# Mutating a minibinder against a Nitrosomonadaceae inclusion body protein

The target is an inclusion body protein from Nitrosomonadaceae.

Target sequence: MATSQINLPILGGVRDSTNPPGMAWVGARPYLLFDGTTDELITWSFRMPSDYASGLAVKWQYSMLSATTGVVRIGAQVMAASDGDNIDTDSYDTQNTPADVTVPATAGLMGEISLAFPTVDSLAAGDYISVQLRRENAVSPGTNATGDMEVWAIALTYTTT

Starting binder sequence: DEFLRREREFFDAKDMEEFEDYSQEFILQLQKNSKGKGKRQKFTEEDEQEWEQYYQEFMQQLQ

Structure prediction before any mutation:
Amino acid sequence: MATSQINLPILGGVRDSTNPPGMAWVGARPYLLFDGTTDELITWSFRMPSDYASGLAVKWQYSMLSATTGVVRIGAQVMAASDGDNIDTDSYDTQNTPADVTVPATAGLMGEISLAFPTVDSLAAGDYISVQLRRENAVSPGTNATGDMEVWAIALTYTTT
Amino acid sequence: DEFLRREREFFDAKDMEEFEDYSQEFILQLQKNSKGKGKRQKFTEEDEQEWEQYYQEFMQQLQ
Repeated sequence: MATSQINLPILGGVRDSTNPPGMAWVGARPYLLFDGTTDELITWSFRMPSDYASGLAVKWQYSMLSATTGVVRIGAQVMAASDGDNIDTDSYDTQNTPADVTVPATAGLMGEISLAFPTVDSLAAGDYISVQLRRENAVSPGTNATGDMEVWAIALTYTTT
Repeated sequence: DEFLRREREFFDAKDMEEFEDYSQEFILQLQKNSKGKGKRQKFTEEDEQEWEQYYQEFMQQLQ
């Protein structure tokens, strides 16, 4: 068994109609801005590779625009539709239990968050998959990091057959 | 492999890699027109409208 990776194009997600993350760039590098007060959401949808077996997880590579203390929390959910499923009534599975991730001590330093999906809506190889990601700002008892979270790269990882 | 014959096979993980390359071309356009080269810049409302058209053109090519 081996591990494979799917890069989610940072500008290729469908941003939430109500609470979208911002889009930004520097030089040749685009990034997303997840606000520090409003929970902002973005979704990628695609066909799951034919070699998918198990172990879906997401990795975020990020920095903080200005914060040097506090934590961020990332929510992640999956919807999977196999042939014959009704796409209109399918729903996202249970979100991960958010955990505090202490931000890097200097604004602009890169950090990484790795999250496993607790359940994947019975995802099978070749399914239509929709992955919804968000920043969750309701942090308690810890302290939510102030200001934007800058996200430079997002990837899914999984175990192959 | 019935799923491999579906028209939506263009939306697999490989299509997303091609999209990353496509999106880089848009970013190069922003650089060409940028006054603040080398500075962090948010998409303006005009940038977002242009991006949406660019995105829809890519999606049309997958059909």

Every structure and binding outcome described here was predicted by computer, and none was measured.

## Design 1: L4R + F43V

After L4R + F43V, the predicted interface was less stable than that of the starting binder, which remained the parent sequence. The mutations added a positive charge to the binder's first helix and shrank an aromatic loop residue. Neither sequence could be placed reliably on the target, so no contacts explained the difference.

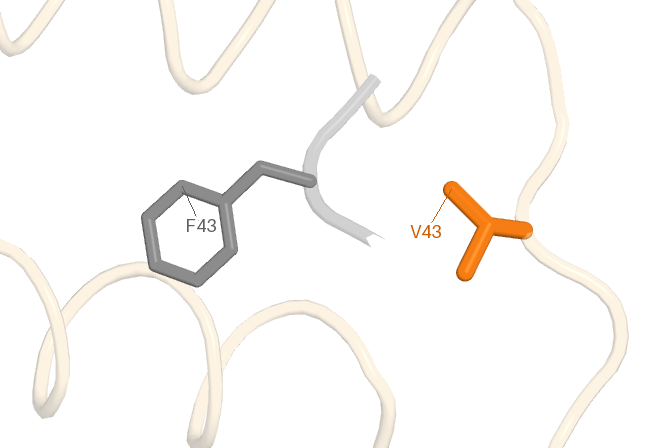
F43V with the old binder laid onto the new pose and no target residue near enough to draw; close-ups show old side chains in gray, new ones in orange and target residues in blue. Only one of the repeated predictions is pictured each time, with dashes for its possible hydrogen bonds; only those that persist from model to model count as bonds in the text.

## Design 2: Q41F + K42Y

Q41F + K42Y weakened predicted affinity, and the parent sequence was kept. Two polar residues in the binder's loop became aromatic. Rings can bury considerable surface, but the binder still found no dependable position on the target.

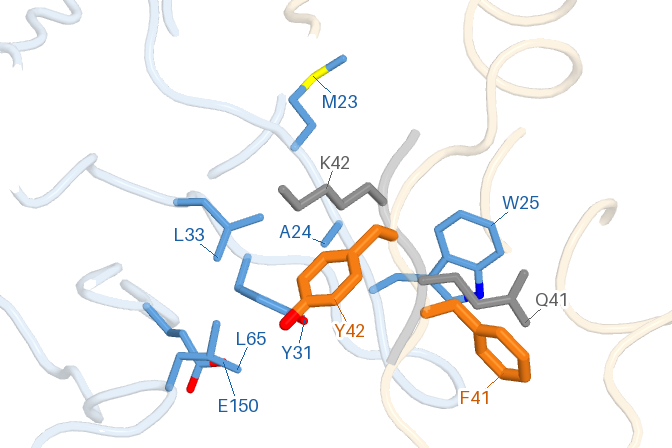
Q41F + K42Y, with target M23, A24, W25, Y31, L33 and E150.

## Design 3: I27V + R40L

The mutations I27V + R40L loosened the binder's modelled hold and were discarded. One trimmed a methylene from the second helix, while the other made a charged loop residue hydrophobic. The binding geometry stayed uncertain, leaving the cause unknown.

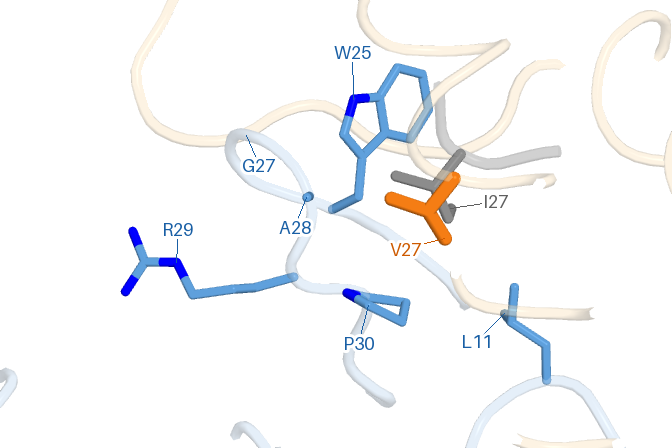
I27V, with target L11, W25, G27, A28, R29 and P30.

## Design 4: M16V + I27V

Under M16V + I27V, the interface was expected to become weaker, so the parent sequence stayed. Both mutations put valine in the binder's second helix. Valine is shorter than either original residue and a modest helix former, but without a trustworthy complex neither drawback could be blamed.

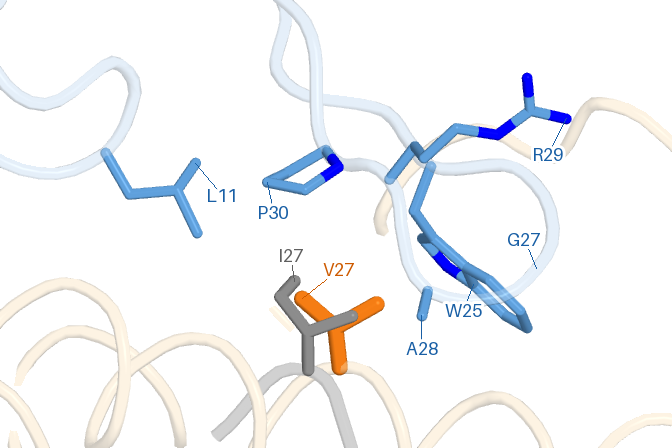
I27V, with target L11, W25, G27, A28, R29 and P30.

## Design 5: L4K + Q31D

With L4K + Q31D, the binder was predicted to grip the target far better, and this design became the parent sequence. A well-defined complex now emerged. Binder D31, in the second helix, hydrogen-bonded to target W25 and lay against both W25 and G27. A short carboxylate is a natural acceptor for a donor such as the tryptophan ring NH.

Binder K4, in the first helix, made no lasting contact with the target. D31 therefore offered the more direct explanation, although the two mutations were not separated.

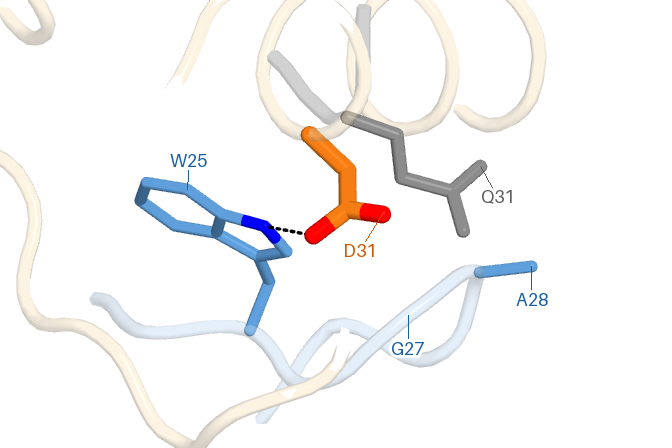
Q31D, with target W25, G27 and A28.

## Design 6: F19I + E48K

The modelled interface after F19I + E48K was far less stable, and the parent sequence was retained. Binder F19, in the second helix, had covered target P9, L11 and G12. Binder E48, in the third, had formed a salt bridge with target R15 and touched M23.

The variant had no reliable placement. Isoleucine lacks the flat face that suits proline and glycine, and lysine would repel R15, so either mutation could have been responsible.

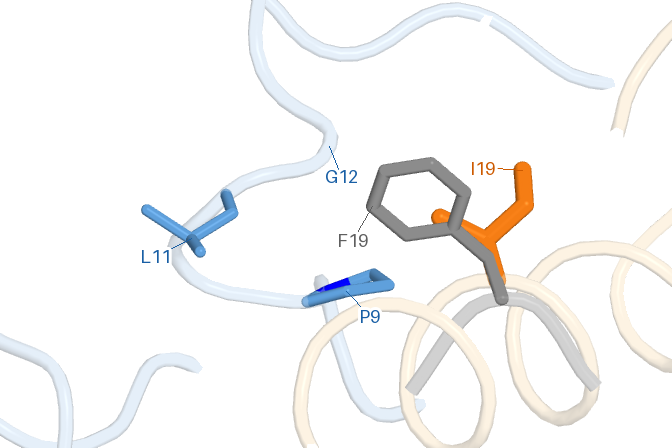
F19I, with target P9, L11 and G12.

## Design 7: F10M + S34D

F10M + S34D greatly reduced computed affinity and was dropped. Both positions lay in binder loops, where F10 had rested against target R47 and S34 had only grazed target W25. The complex became uncertain. Methionine gave up a ring that could stack with arginine, and aspartate added charge close to binder D31, either of which may have been costly.

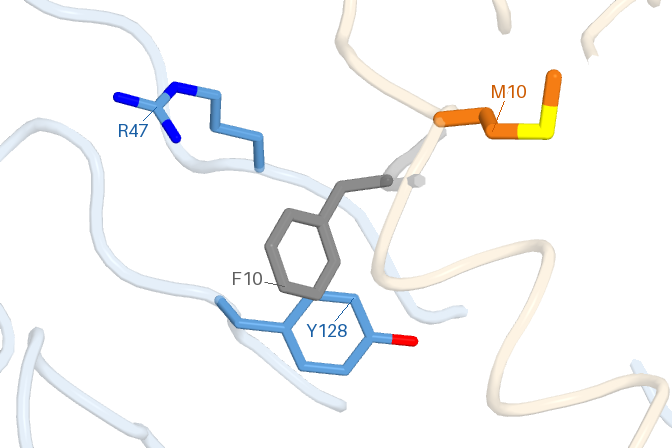
F10M, with target R47 and Y128.

## Design 8: R40W + Q41L

For R40W + Q41L, the predicted hold was much looser, leaving the parent sequence in place. In the binder's loop, R40 had touched target Y31 and formed a salt bridge with E150. Binder Q41 had lain against target W25, with a hydrogen bond joining their backbones.

No clear binding mode survived. Leucine can make the same backbone bond, but tryptophan cannot make the salt bridge, which made lost charge a plausible, unproven cause.

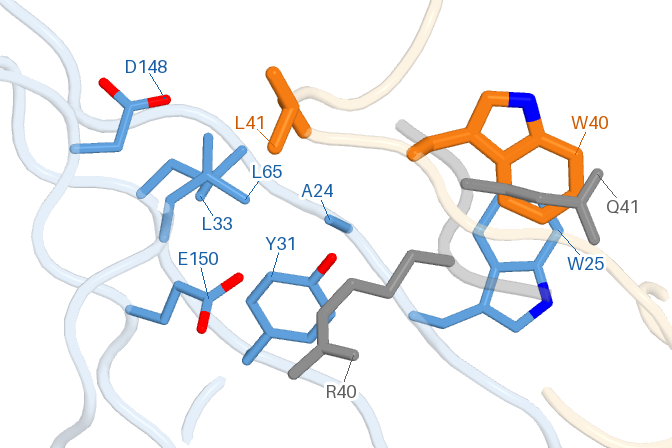
R40W + Q41L laid onto the earlier design's pose, with target A24, W25, Y31, L33, D148 and E150.

## Design 9: F19R + R40Y

Under F19R + R40Y, the computed interface became far weaker, and neither mutation was kept. The binder again lost its defined position. Arginine brought charge to the nonpolar patch of target P9, L11 and G12, while tyrosine removed the charged partner of target E150. This was consistent with a need for a ring at binder position 19 and a cation at 40.

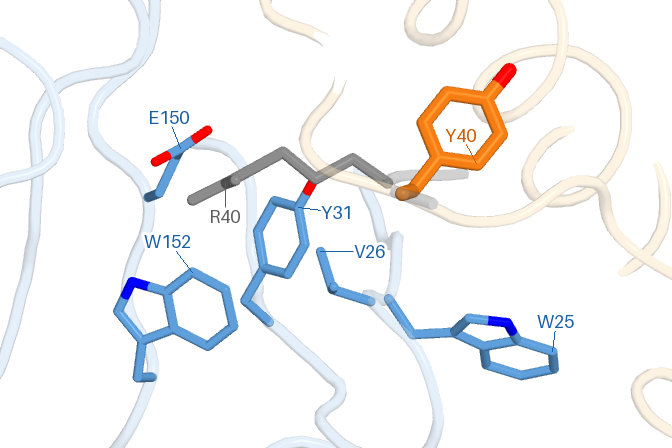
R40Y, with target W25, V26, Y31, E150 and W152.

## Design 10: R40K + M59F

With R40K + M59F, the modelled grip improved, giving a new parent sequence. Binder K40 preserved the salt bridge to target E150 and the contact with Y31, and also reached V26 and W152. Lysine's slim chain may have fitted these hydrophobic neighbors better while retaining the charge. Binder F59, in the third helix, had no persistent target contact, like the methionine before it.

Elsewhere, binder Y55 gained contact with target G12 and a hydrogen bond to its backbone, and binder E9 met target Y128. Binder S23 and F43 lost contact with target L11. The gain could not be assigned to either mutation alone.

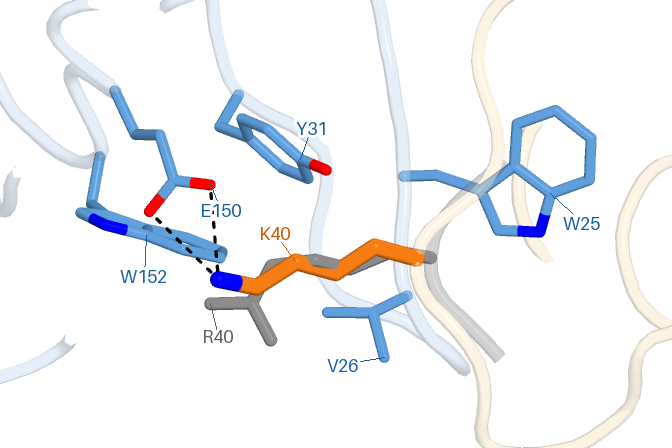
R40K, with target W25, V26, Y31, E150 and W152.

## Design 11: F11E + F43L

After F11E + F43L, the interface was predicted to be less stable, and the parent sequence stood. Both loop positions kept their backbone hydrogen bonds, binder E11 to target R47 and binder L43 to target M23. L43 also touched target M23, A24 and W25, as phenylalanine had. The unchanged contacts did not explain the decline, though two large aromatic surfaces had been removed.

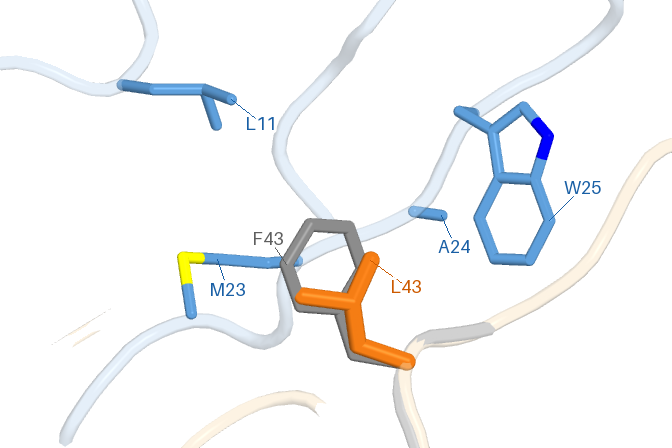
F43L, with target L11, M23, A24 and W25.

## Design 12: I27Y + F43W

I27Y + F43W sharply lowered predicted affinity and was not carried forward. Binder I27, in the second helix, had nestled among target L11, W25, A28 and P30, while binder F43 had lined the strand from target M23 to W25. With both enlarged, the binder could no longer be placed reliably. Crowding around W25 was a possible reason, since smaller replacements at these positions had not helped either, suggesting a close fit.

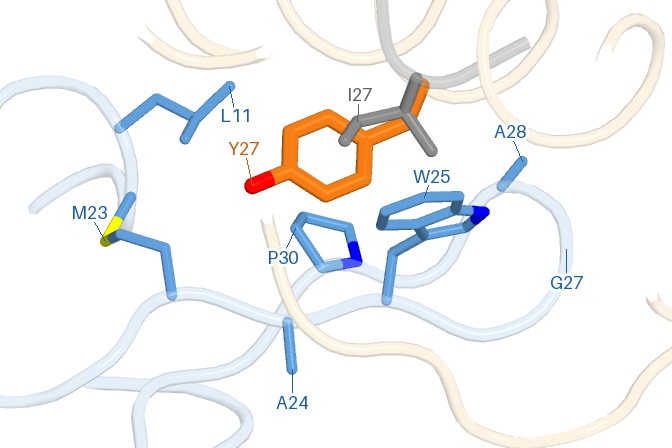
I27Y, with target L11, M23, A24, W25, G27, A28 and P30.

## Design 13: K42D + Y55N

The mutations K42D + Y55N left the computed hold far looser, so the parent sequence was unchanged. In the binder's loop, K42 had leaned on target L33, whereas D42 only brushed M23, A24, W25 and L33. In the third helix, N55 lost both the hydrogen bond and the packing that tyrosine had made with target G12. Both replacements were probably too short, and D42 also reversed a charge near target D148.

Binder F10 gained contact with target R47 and binder S23 with target L11, while binder E9 left target Y128.

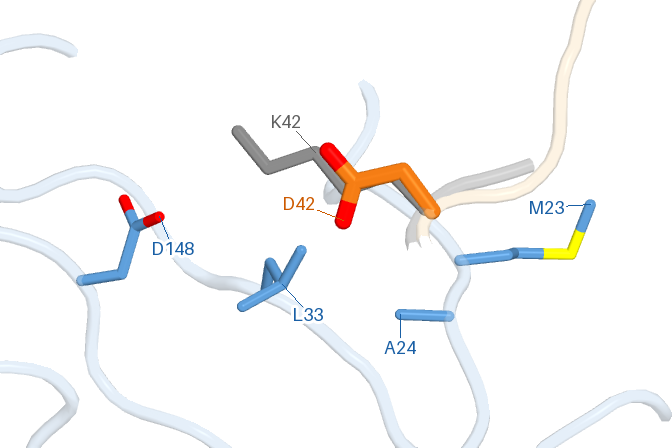
K42D, with target M23, A24, L33 and D148.

## Design 14: S34Y + K42L

Under S34Y + K42L, the modelled interface became much weaker, and both loop mutations were discarded. Binder Y34 made fuller contact with target W25 than serine had, but L42 only skimmed target M23, A24, W25 and L33. Hydrophobicity alone apparently did not replace lysine's reach or charge.

Binder Y55 lost its hydrogen bond to target G12, and binder E9 its contact with target Y128. New contacts from binder A13 to target I6 and binder S23 to target L11 did not compensate.

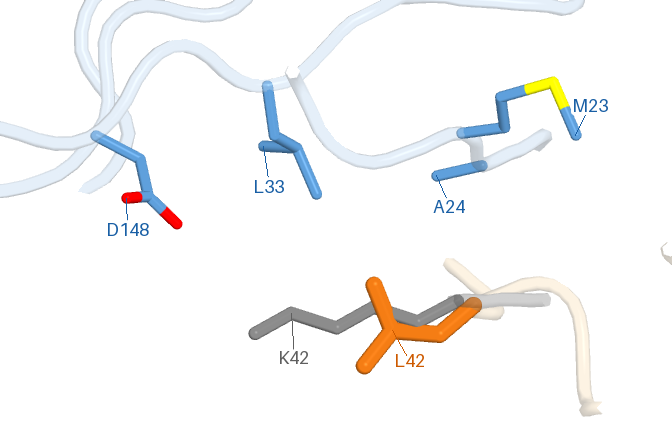
K42L, with target M23, A24, L33 and D148.

## Design 15: S34T + F43I

With S34T + F43I, the binder was expected to grip far worse, and the parent sequence was kept. Binder S34's light touch on target W25 and binder F43's fit along target M23 to W25 gave way to an uncertain complex. Both new side chains branch beside the backbone, which might have strained the loop. Like every earlier replacement of F43, isoleucine also changed the shape presented to the target strand.

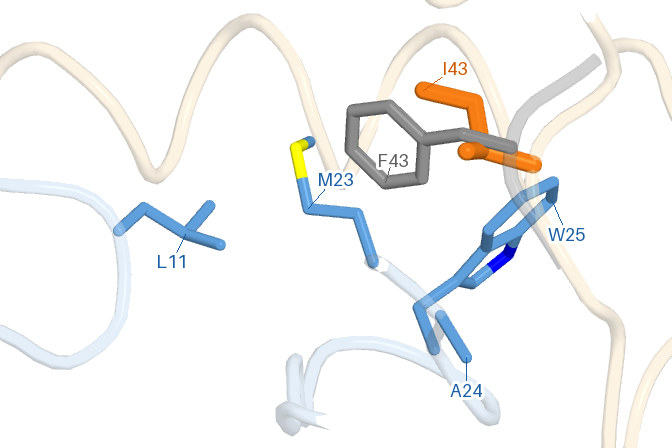
F43I, with target L11, M23, A24 and W25.

## Design 16: E7Q + A13V

The predicted interface after E7Q + A13V was more stable, and both mutations were kept. In the binder's second helix, A13 had scarcely reached target I6, whereas V13 sat against both I6 and P49. Its extra methyl groups plausibly filled a small hydrophobic gap. Position 7, in the first helix, had no consistent target contact before or after, although an indirect benefit from removing its charge could not be excluded.

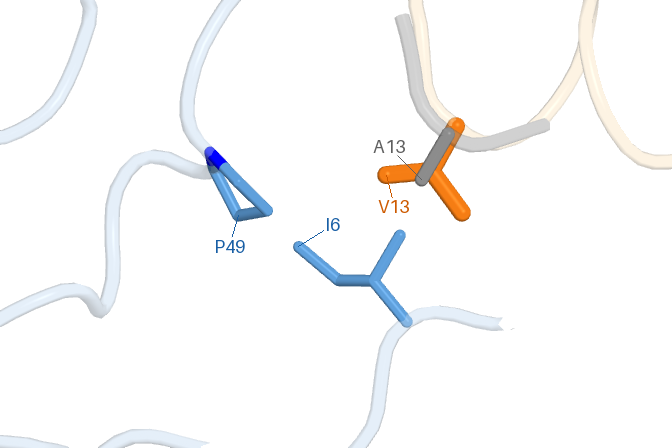
A13V, with target I6 and P49.

## What the predictions favored

Design 16 was the best overall, carrying L4K + E7Q + A13V + Q31D + R40K + M59F. Its predicted binding was far better than that of the starting binder, with a confidently modelled interface.

Final binder sequence: DEFKRRQREFFDVKDMEEFEDYSQEFILQLDKNSKGKGKKQKFTEEDEQEWEQYYQEFFQQLQ

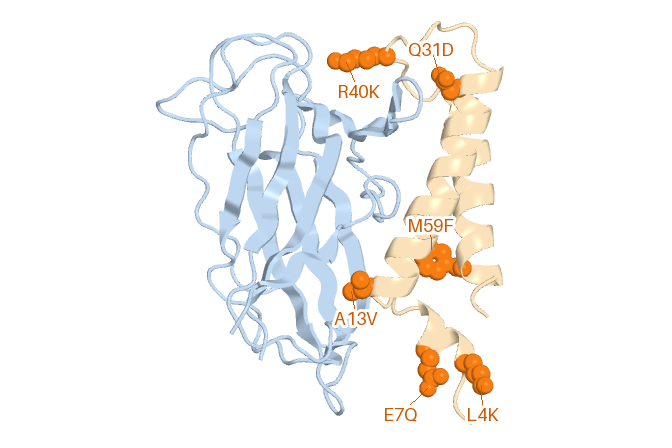
The whole final complex, with the target pale blue, the binder pale orange and side chains that differ from the start as orange spheres.

The predictions favored a binder that surrounded target W25. Binder D31 supplied a hydrogen-bond acceptor, I27 and L30 supplied aliphatic packing, and Q41 and F43 paired their backbones with target W25 and M23. Phenylalanine was preferred at binder position 43.

Along the target's I6 to G12 stretch, the models favored a small hydrophobe at binder position 13, a longer one at 16, and aromatics at 19, 51 and 55, with Y55 also donating a hydrogen bond. Charges were complementary: binder K40 met target E150, binder E48 met target R15, and binder D12 met target R47. Binder K42 lent its long chain to target L33.

Because mutations came in pairs, individual preferences remained inferences. The predictions argued against removing the charge at binder position 40, reversing it at 48, replacing K42 or S34, resizing I27 or F43, and giving up the rings of F19 or Y55.